# Tuning a two-helix minibinder against corrinoid adenosyltransferase

A lone methionine marks one end of this binding site on corrinoid adenosyltransferase from Halanaerobiaceae. From there a hydrophobic stripe, bordered by charged residues, runs along a helix toward a neighboring loop.

Target sequence: MSSIATKRGDKGKTSLLSGERVLKSDPQVEAYGVIDELNSWLGLARVKCDYSDIKEIIYKIQKDLFILAGELASRQKEAKDQIGKSHLDYLESNLECYQAEFNFTGFTVPGQSELGSYLDISRTICRRAERRIAAAEEENNITFSELVHKYVNRLSDVIYILSRTADKRELVTAVTEEVIKAMESEEN

Starting binder, 67 residues: SDEELEKITRKKVNKFVIKYLKEYLQQKGLIDDDLSEEQEEEVKKQFEKAKDEIQKIVMAYLKKKKQ

This is the structural model for those sequences.
Amino acid sequence: MSSIATKRGDKGKTSLLSGERVLKSDPQVEAYGVIDELNSWLGLARVKCDYSDIKEIIYKIQKDLFILAGELASRQKEAKDQIGKSHLDYLESNLECYQAEFNFTGFTVPGQSELGSYLDISRTICRRAERRIAAAEEENNITFSELVHKYVNRLSDVIYILSRTADKRELVTAVTEEVIKAMESEEN
Amino acid sequence: SDEELEKITRKKVNKFVIKYLKEYLQQKGLIDDDLSEEQEEEVKKQFEKAKDEIQKIVMAYLKKKKQ
């Protein structure tokens, strides 16, 4: 994407066979670029979130995504910080916790809440990031850690469960208020 | 009686869950009219745990207010 600001002598570009310009590191640039995009959408979800527990989880994930992005951008055998077992364990413990709260069977209409909608978008981007990571490995003949793959895969599950939890909480809140109102007006 | 109150509460919970989802779907342009009878039955079945949670909250509120 070209800048609207003037950058005299753009550097680091090369030509495709067709004459079109491309960066040699494009597959890895795509991979961590999608992680950056995911992080931005999770940021919007966090800002719009009224639930302190979900807010905390999103923020922790956002911090860990900086580690993931750096690892995906690394050419060296190891980035300074890497996704480790503790990051994966954090996702798995939250998935387990919120699966118990989530038992919202059968009804699958997404977008029942603003928060849930931002999280649904985030999930689809997370799944695209997973595909881009695999593509970067194949195209650049590199191998990322197994923990990177496990983390991204598990992250999409966590985002999914948080989205469904958000939708459920909004429905419970709205309907509870209406039922109480109706019951009170029948009392006088 | 407590049993009668629970039944009345459950009826209202069912009604307002269906209303909430219908209004949401209409707002998003996913349906033009009311839910079909078949769709309403599916909604009644599919939200049982959420409805249980709502009923528990409402009954607790009503008990506290009675005291």

All structures and binding effects here are computed, so they would need confirming at the bench.

Both binder helices lie along the stripe, from target L171 to that methionine, M183. Each candidate is compared with its parent, the best design so far.

## L30M

L30M seems inconsequential for predicted binding. In the binder's loop, L30 only grazes target V109, and methionine finds no lasting partner, so little appears to be at stake. The parent stays.

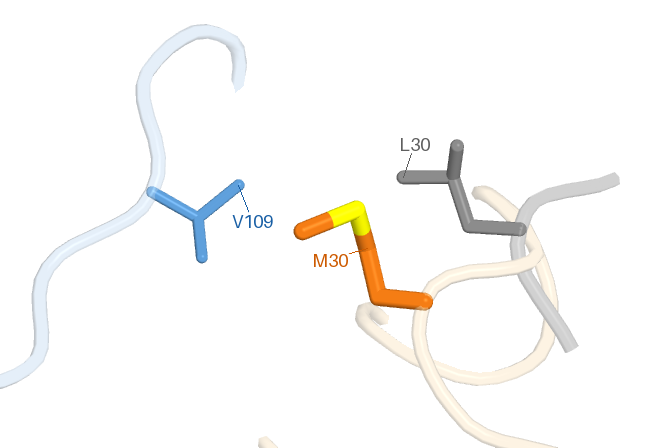
L30M near target V109, with the old side chain gray, the new one orange and target residues blue. The close-ups each come from a single predicted structure, whose polar contacts are dashed; the description keeps to bonds found in a majority of the models.

## K49Q

The computed outcome for K49Q is flat. On binder helix 2, lysine brushes target A100, while glutamine hydrogen-bonds to the backbone of target N103. Binder Q46 meanwhile loses its bond to the target F107 backbone, perhaps cancelling the gain. The parent is unchanged.

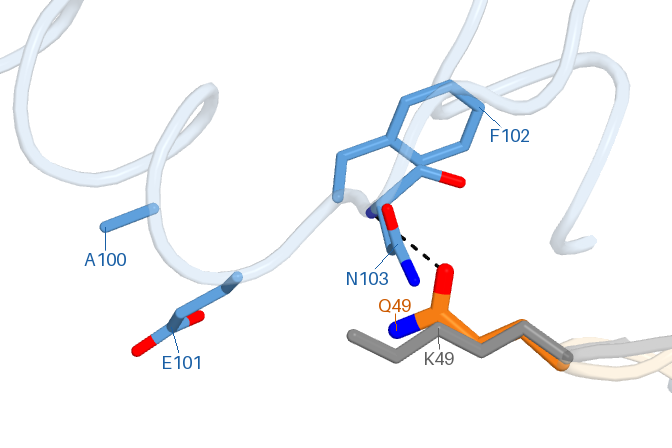
K49Q beside target A100, E101, F102 and N103.

## E53K

Consider E53K, which is predicted to worsen binding. Both side chains reach target V172 from helix 2, but only glutamate forms a salt bridge with target K168. Losing that pairing is the likely cost, and E53 stays.

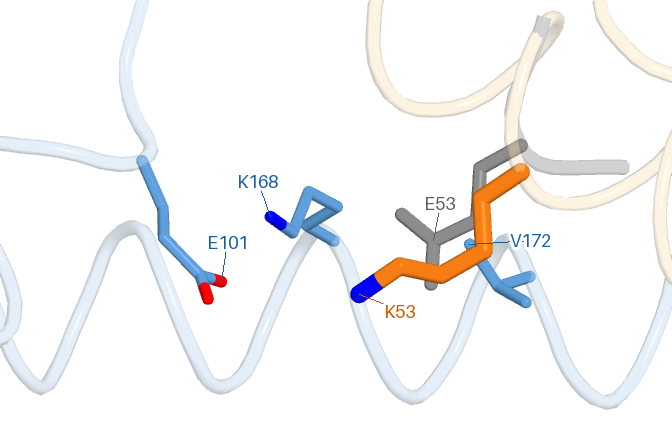
E53K with target E101, K168 and V172.

## Y20W and Y24L

The Y20W/Y24L candidate is expected to bind about as well as the parent. On helix 1, W20 keeps the tyrosine's contacts with target L171 and A174 but loses V175. L24 still touches target Q112 but cannot replace the hydrogen bond to the G111 backbone. These losses don't explain the even result, and neither substitution is kept.

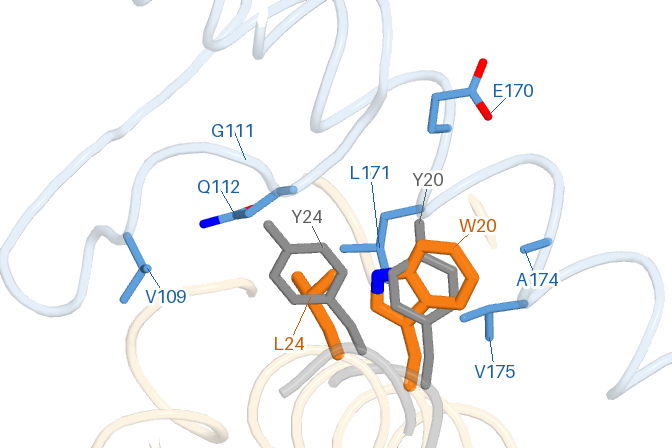
Y20W and Y24L among target G111, Q112, L171, A174 and V175.

## Q46E

Q46E is modelled as on par with the parent. Glutamine on helix 2 rests against target F107 and bonds to its backbone, whereas glutamate only skims N103, F104 and T105. That bond looks dispensable, though the substitution is not carried forward.

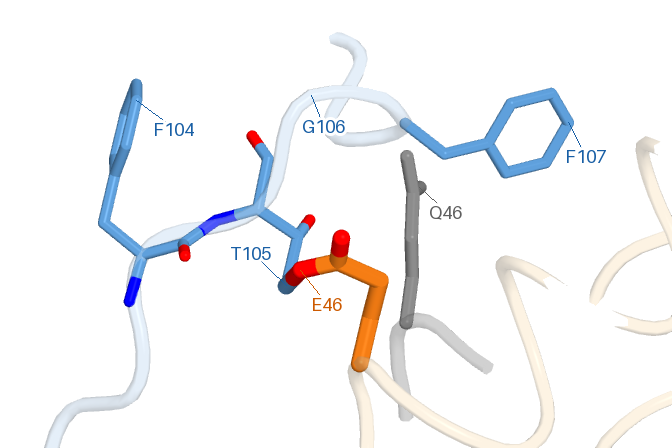
Q46E beside target loop residues F104 to F107.

## L5I and L30F

Introducing L5I and L30F leaves predicted affinity about the same. Position 5, on helix 1, hardly reaches target M183 either way. F30 sits more fully against target V109 than leucine does, with no evident payoff for the pair. Both are set aside.

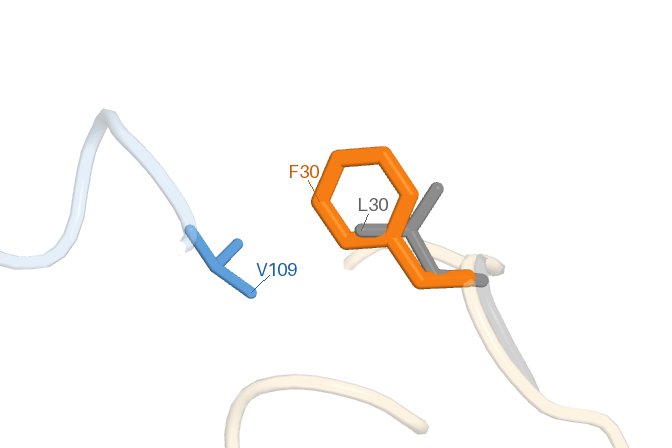
L30F near target V109, with the old binder overlaid on the new pose.

## L21I

Placed in the parent, L21I appears favorable to predicted binding. This helix 1 side chain trades target L171 for V175, and the binder repositions. Binder V13 and F16 gain target M183 as I8 leaves it, and F16 exchanges target E178 for E186. Binder Y20 now lies over target E178, V179 and A182, with Y24 taking over its former patch.

Isoleucine branches closer to the backbone than leucine, which may favor this different seating along the stripe. This candidate becomes the parent.

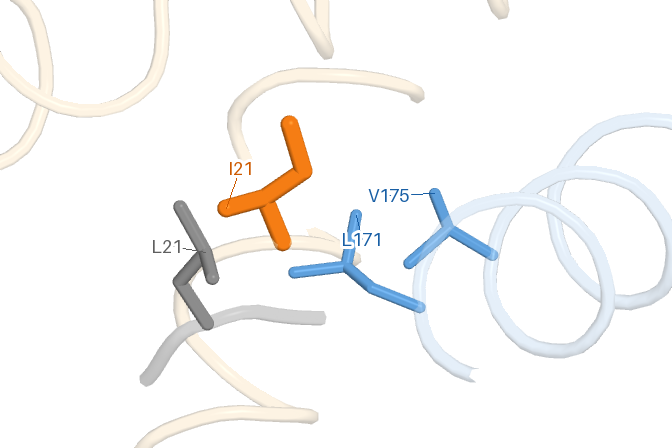
L21I with target L171 and V175, the old binder overlaid on the new pose.

## I21N

Against the new parent, I21N computes as negative for binding. Asparagine leaves target V175 to hydrogen-bond with Q112, and the pose moves, taking binder V13 and F16 off target M183. The polar bond seems a poor trade for hydrophobic contact, so I21 stays.

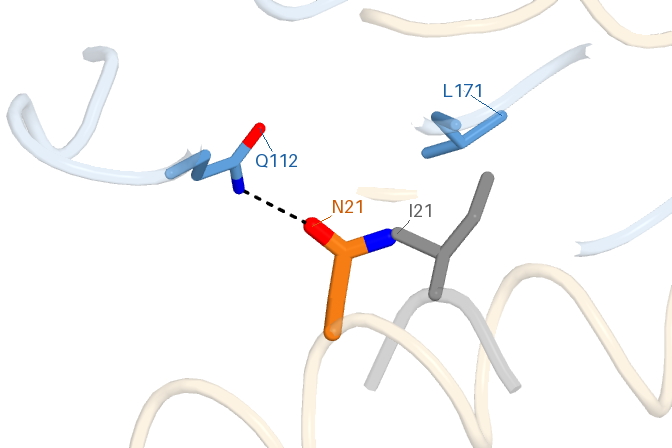
I21N with target Q112 and L171, the old binder overlaid on the new pose.

## A50K

Take A50K, which is expected to weaken binding greatly. Alanine on helix 2 just brushes target L171, while lysine presses against target K168. The binder shifts, and its V13 and F16 again lose target M183. Added bulk is a plausible cause, perhaps aggravated by adjacent positive charges. The parent keeps A50.

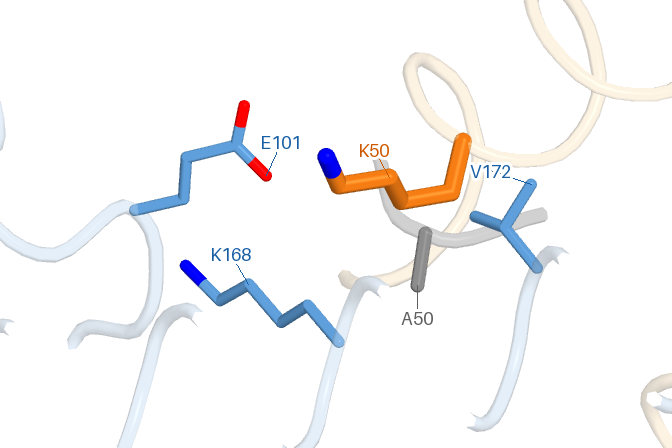
A50K with target E101, K168 and V172, the old binder overlaid on the new pose.

## E53Q

Versus the parent, E53Q is predicted to be the weaker binder. Glutamine preserves the contact with target V172 but loses the K168 salt bridge, and the pose changes. Since neutral and positive replacements both fall short, the negative charge probably matters. E53 is retained.

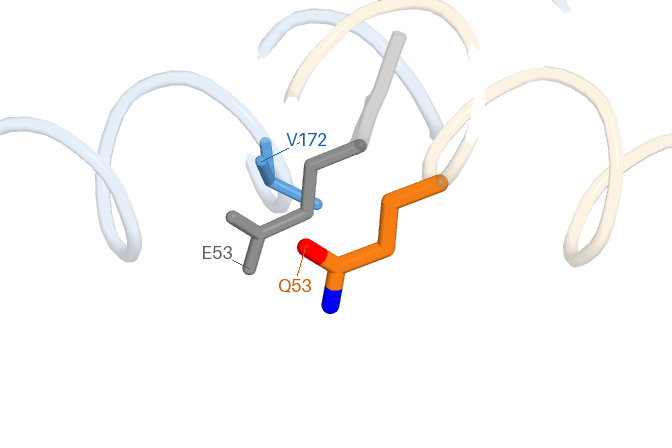
E53Q near target V172, with the old binder overlaid on the new pose.

## E48G and A50I

E48G with A50I is modelled as a poorer binder than the parent. Position 48 has no stable target contact before or after. I50 meets target K168, and the binder shifts its V13 and F16 off target M183.

This fits a size limit at position 50, but glycine can also destabilize a helix, so the blame cannot be assigned. Neither substitution is kept.

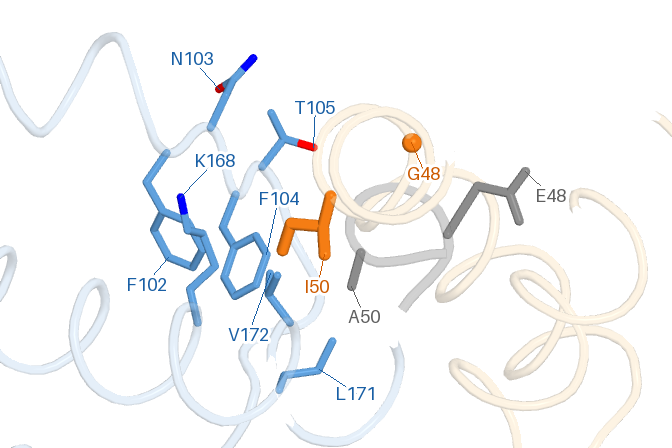
A50I and E48G with target F102 to T105, K168, L171 and V172.

## Y20W and V58G

Introducing Y20W and V58G sharply decreases predicted affinity. In the parent, Y20 covers target E178, V179 and A182, while V58 on helix 2 meets target V179 and I180. The candidate cannot be placed reliably, so its contacts are unknown.

Glycine is a reasonable suspect because it removes a hydrophobic side chain and loosens helices. However, Y20W was tolerated only in another pairing and pose, so it isn't cleared. The parent stands.

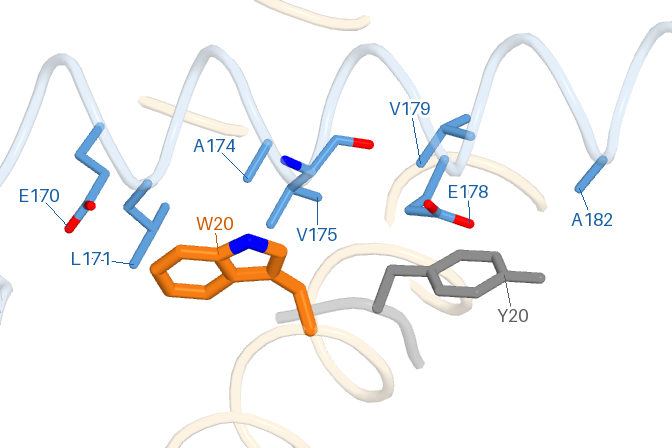
Y20W overlaid on the parent's pose, near target residues including V175, E178, V179 and A182.

## Y20E

Y20E seems to make little difference to computed binding. Glutamate still touches target E178 and V179, but loses A182 and brings like charges together at E178. A new hydrogen bond from binder Y24 to target Q112 may compensate. The ring looks optional, although the parent keeps Y20.

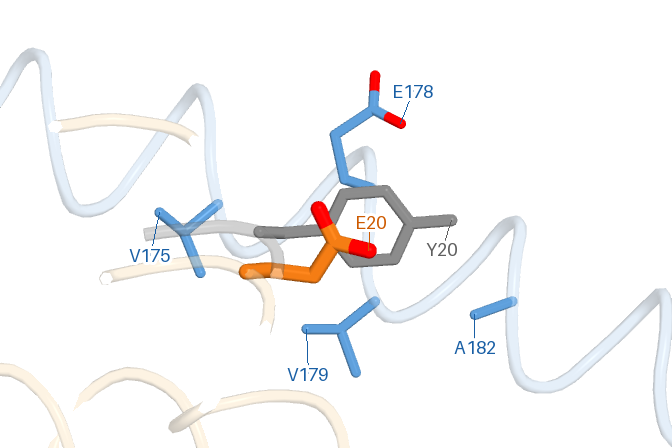
Y20E with target V175, E178, V179 and A182.

## Y24N and K49Q

The computed outcome for Y24N with K49Q is negative. Y24 covers target L171, A174 and V175, whereas the smaller asparagine turns to Q112 and bonds to its backbone. Position 49 moves from target N103 to a backbone bond with E101, and binder V13 and F16 lose target M183.

Lost aromatic contact is a plausible cause, but neither substitution is tested alone in this parent. Both are dropped.

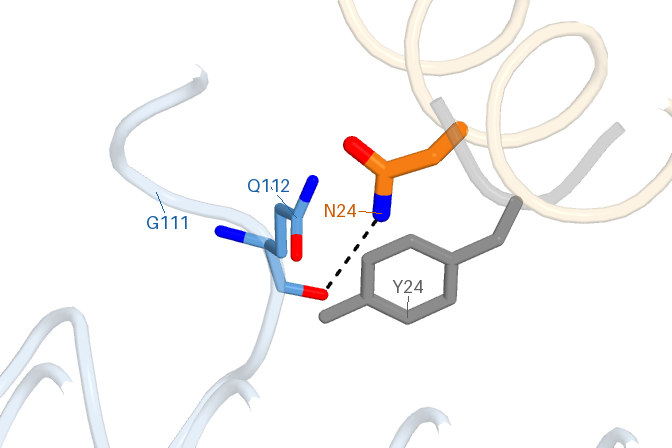
Y24N with target G111 and Q112, the old binder overlaid on the new pose.

## L25Y and K49Q

Consider L25Y with K49Q, a pair predicted to improve binding. On helix 1, L25 contacts target F107. Tyrosine keeps that contact, reaches L171 and Q112, and hydrogen-bonds to Q112, so its ring and hydroxyl seem suited to this partly polar junction.

Where K49 simply leans on target N103, Q49 touches F104 and bonds to the N103 and T105 backbones and the T105 side chain. Binder Y24 also gains a bond to target Q112 while losing V175. Either substitution or both could account for the gain, and both are kept.

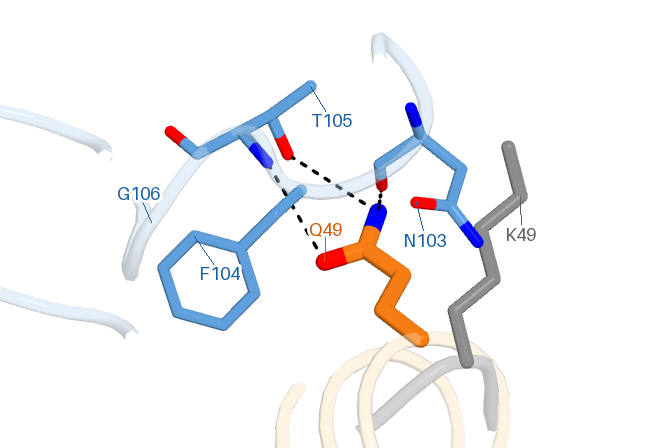
K49Q beside target N103, F104, T105 and G106.

## What this target wants

The best design carries L21I, L25Y and K49Q. It is predicted to bind far better than the start, with a confidently modelled interface.

Final sequence: SDEELEKITRKKVNKFVIKYIKEYYQQKGLIDDDLSEEQEEEVKKQFEQAKDEIQKIVMAYLKKKKQ

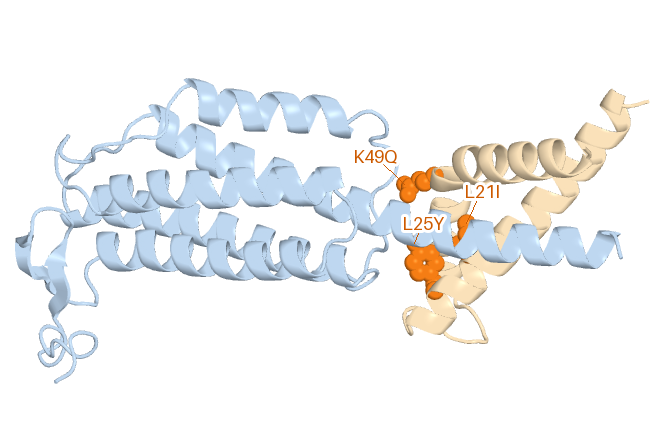
The final complex, with the target pale blue, the binder pale orange and the L21I, L25Y and K49Q side chains as orange spheres.

The predictions favor hydrophobic coverage of the target helix, with binder I21 on target V175 and binder V13 and F16 around target M183. Binder I54, I57, V58, Y61 and L62 line the same stripe, though none is tested alone. An acidic residue at binder position 53 is preferred opposite target K168.

Toward the target loop, the favored combination is tyrosine at binder positions 24 and 25 with glutamine at 49, supplying ring contacts and hydrogen bonds. Position 20 tolerates glutamate, while 5, 30 and 46 look permissive, at least in the starting pose.

The predictions argue against asparagine at 21, removing the negative charge at 53 and enlarging A50. With less certainty, because they come from paired substitutions, they also discourage asparagine at 24 and glycine within helix 2.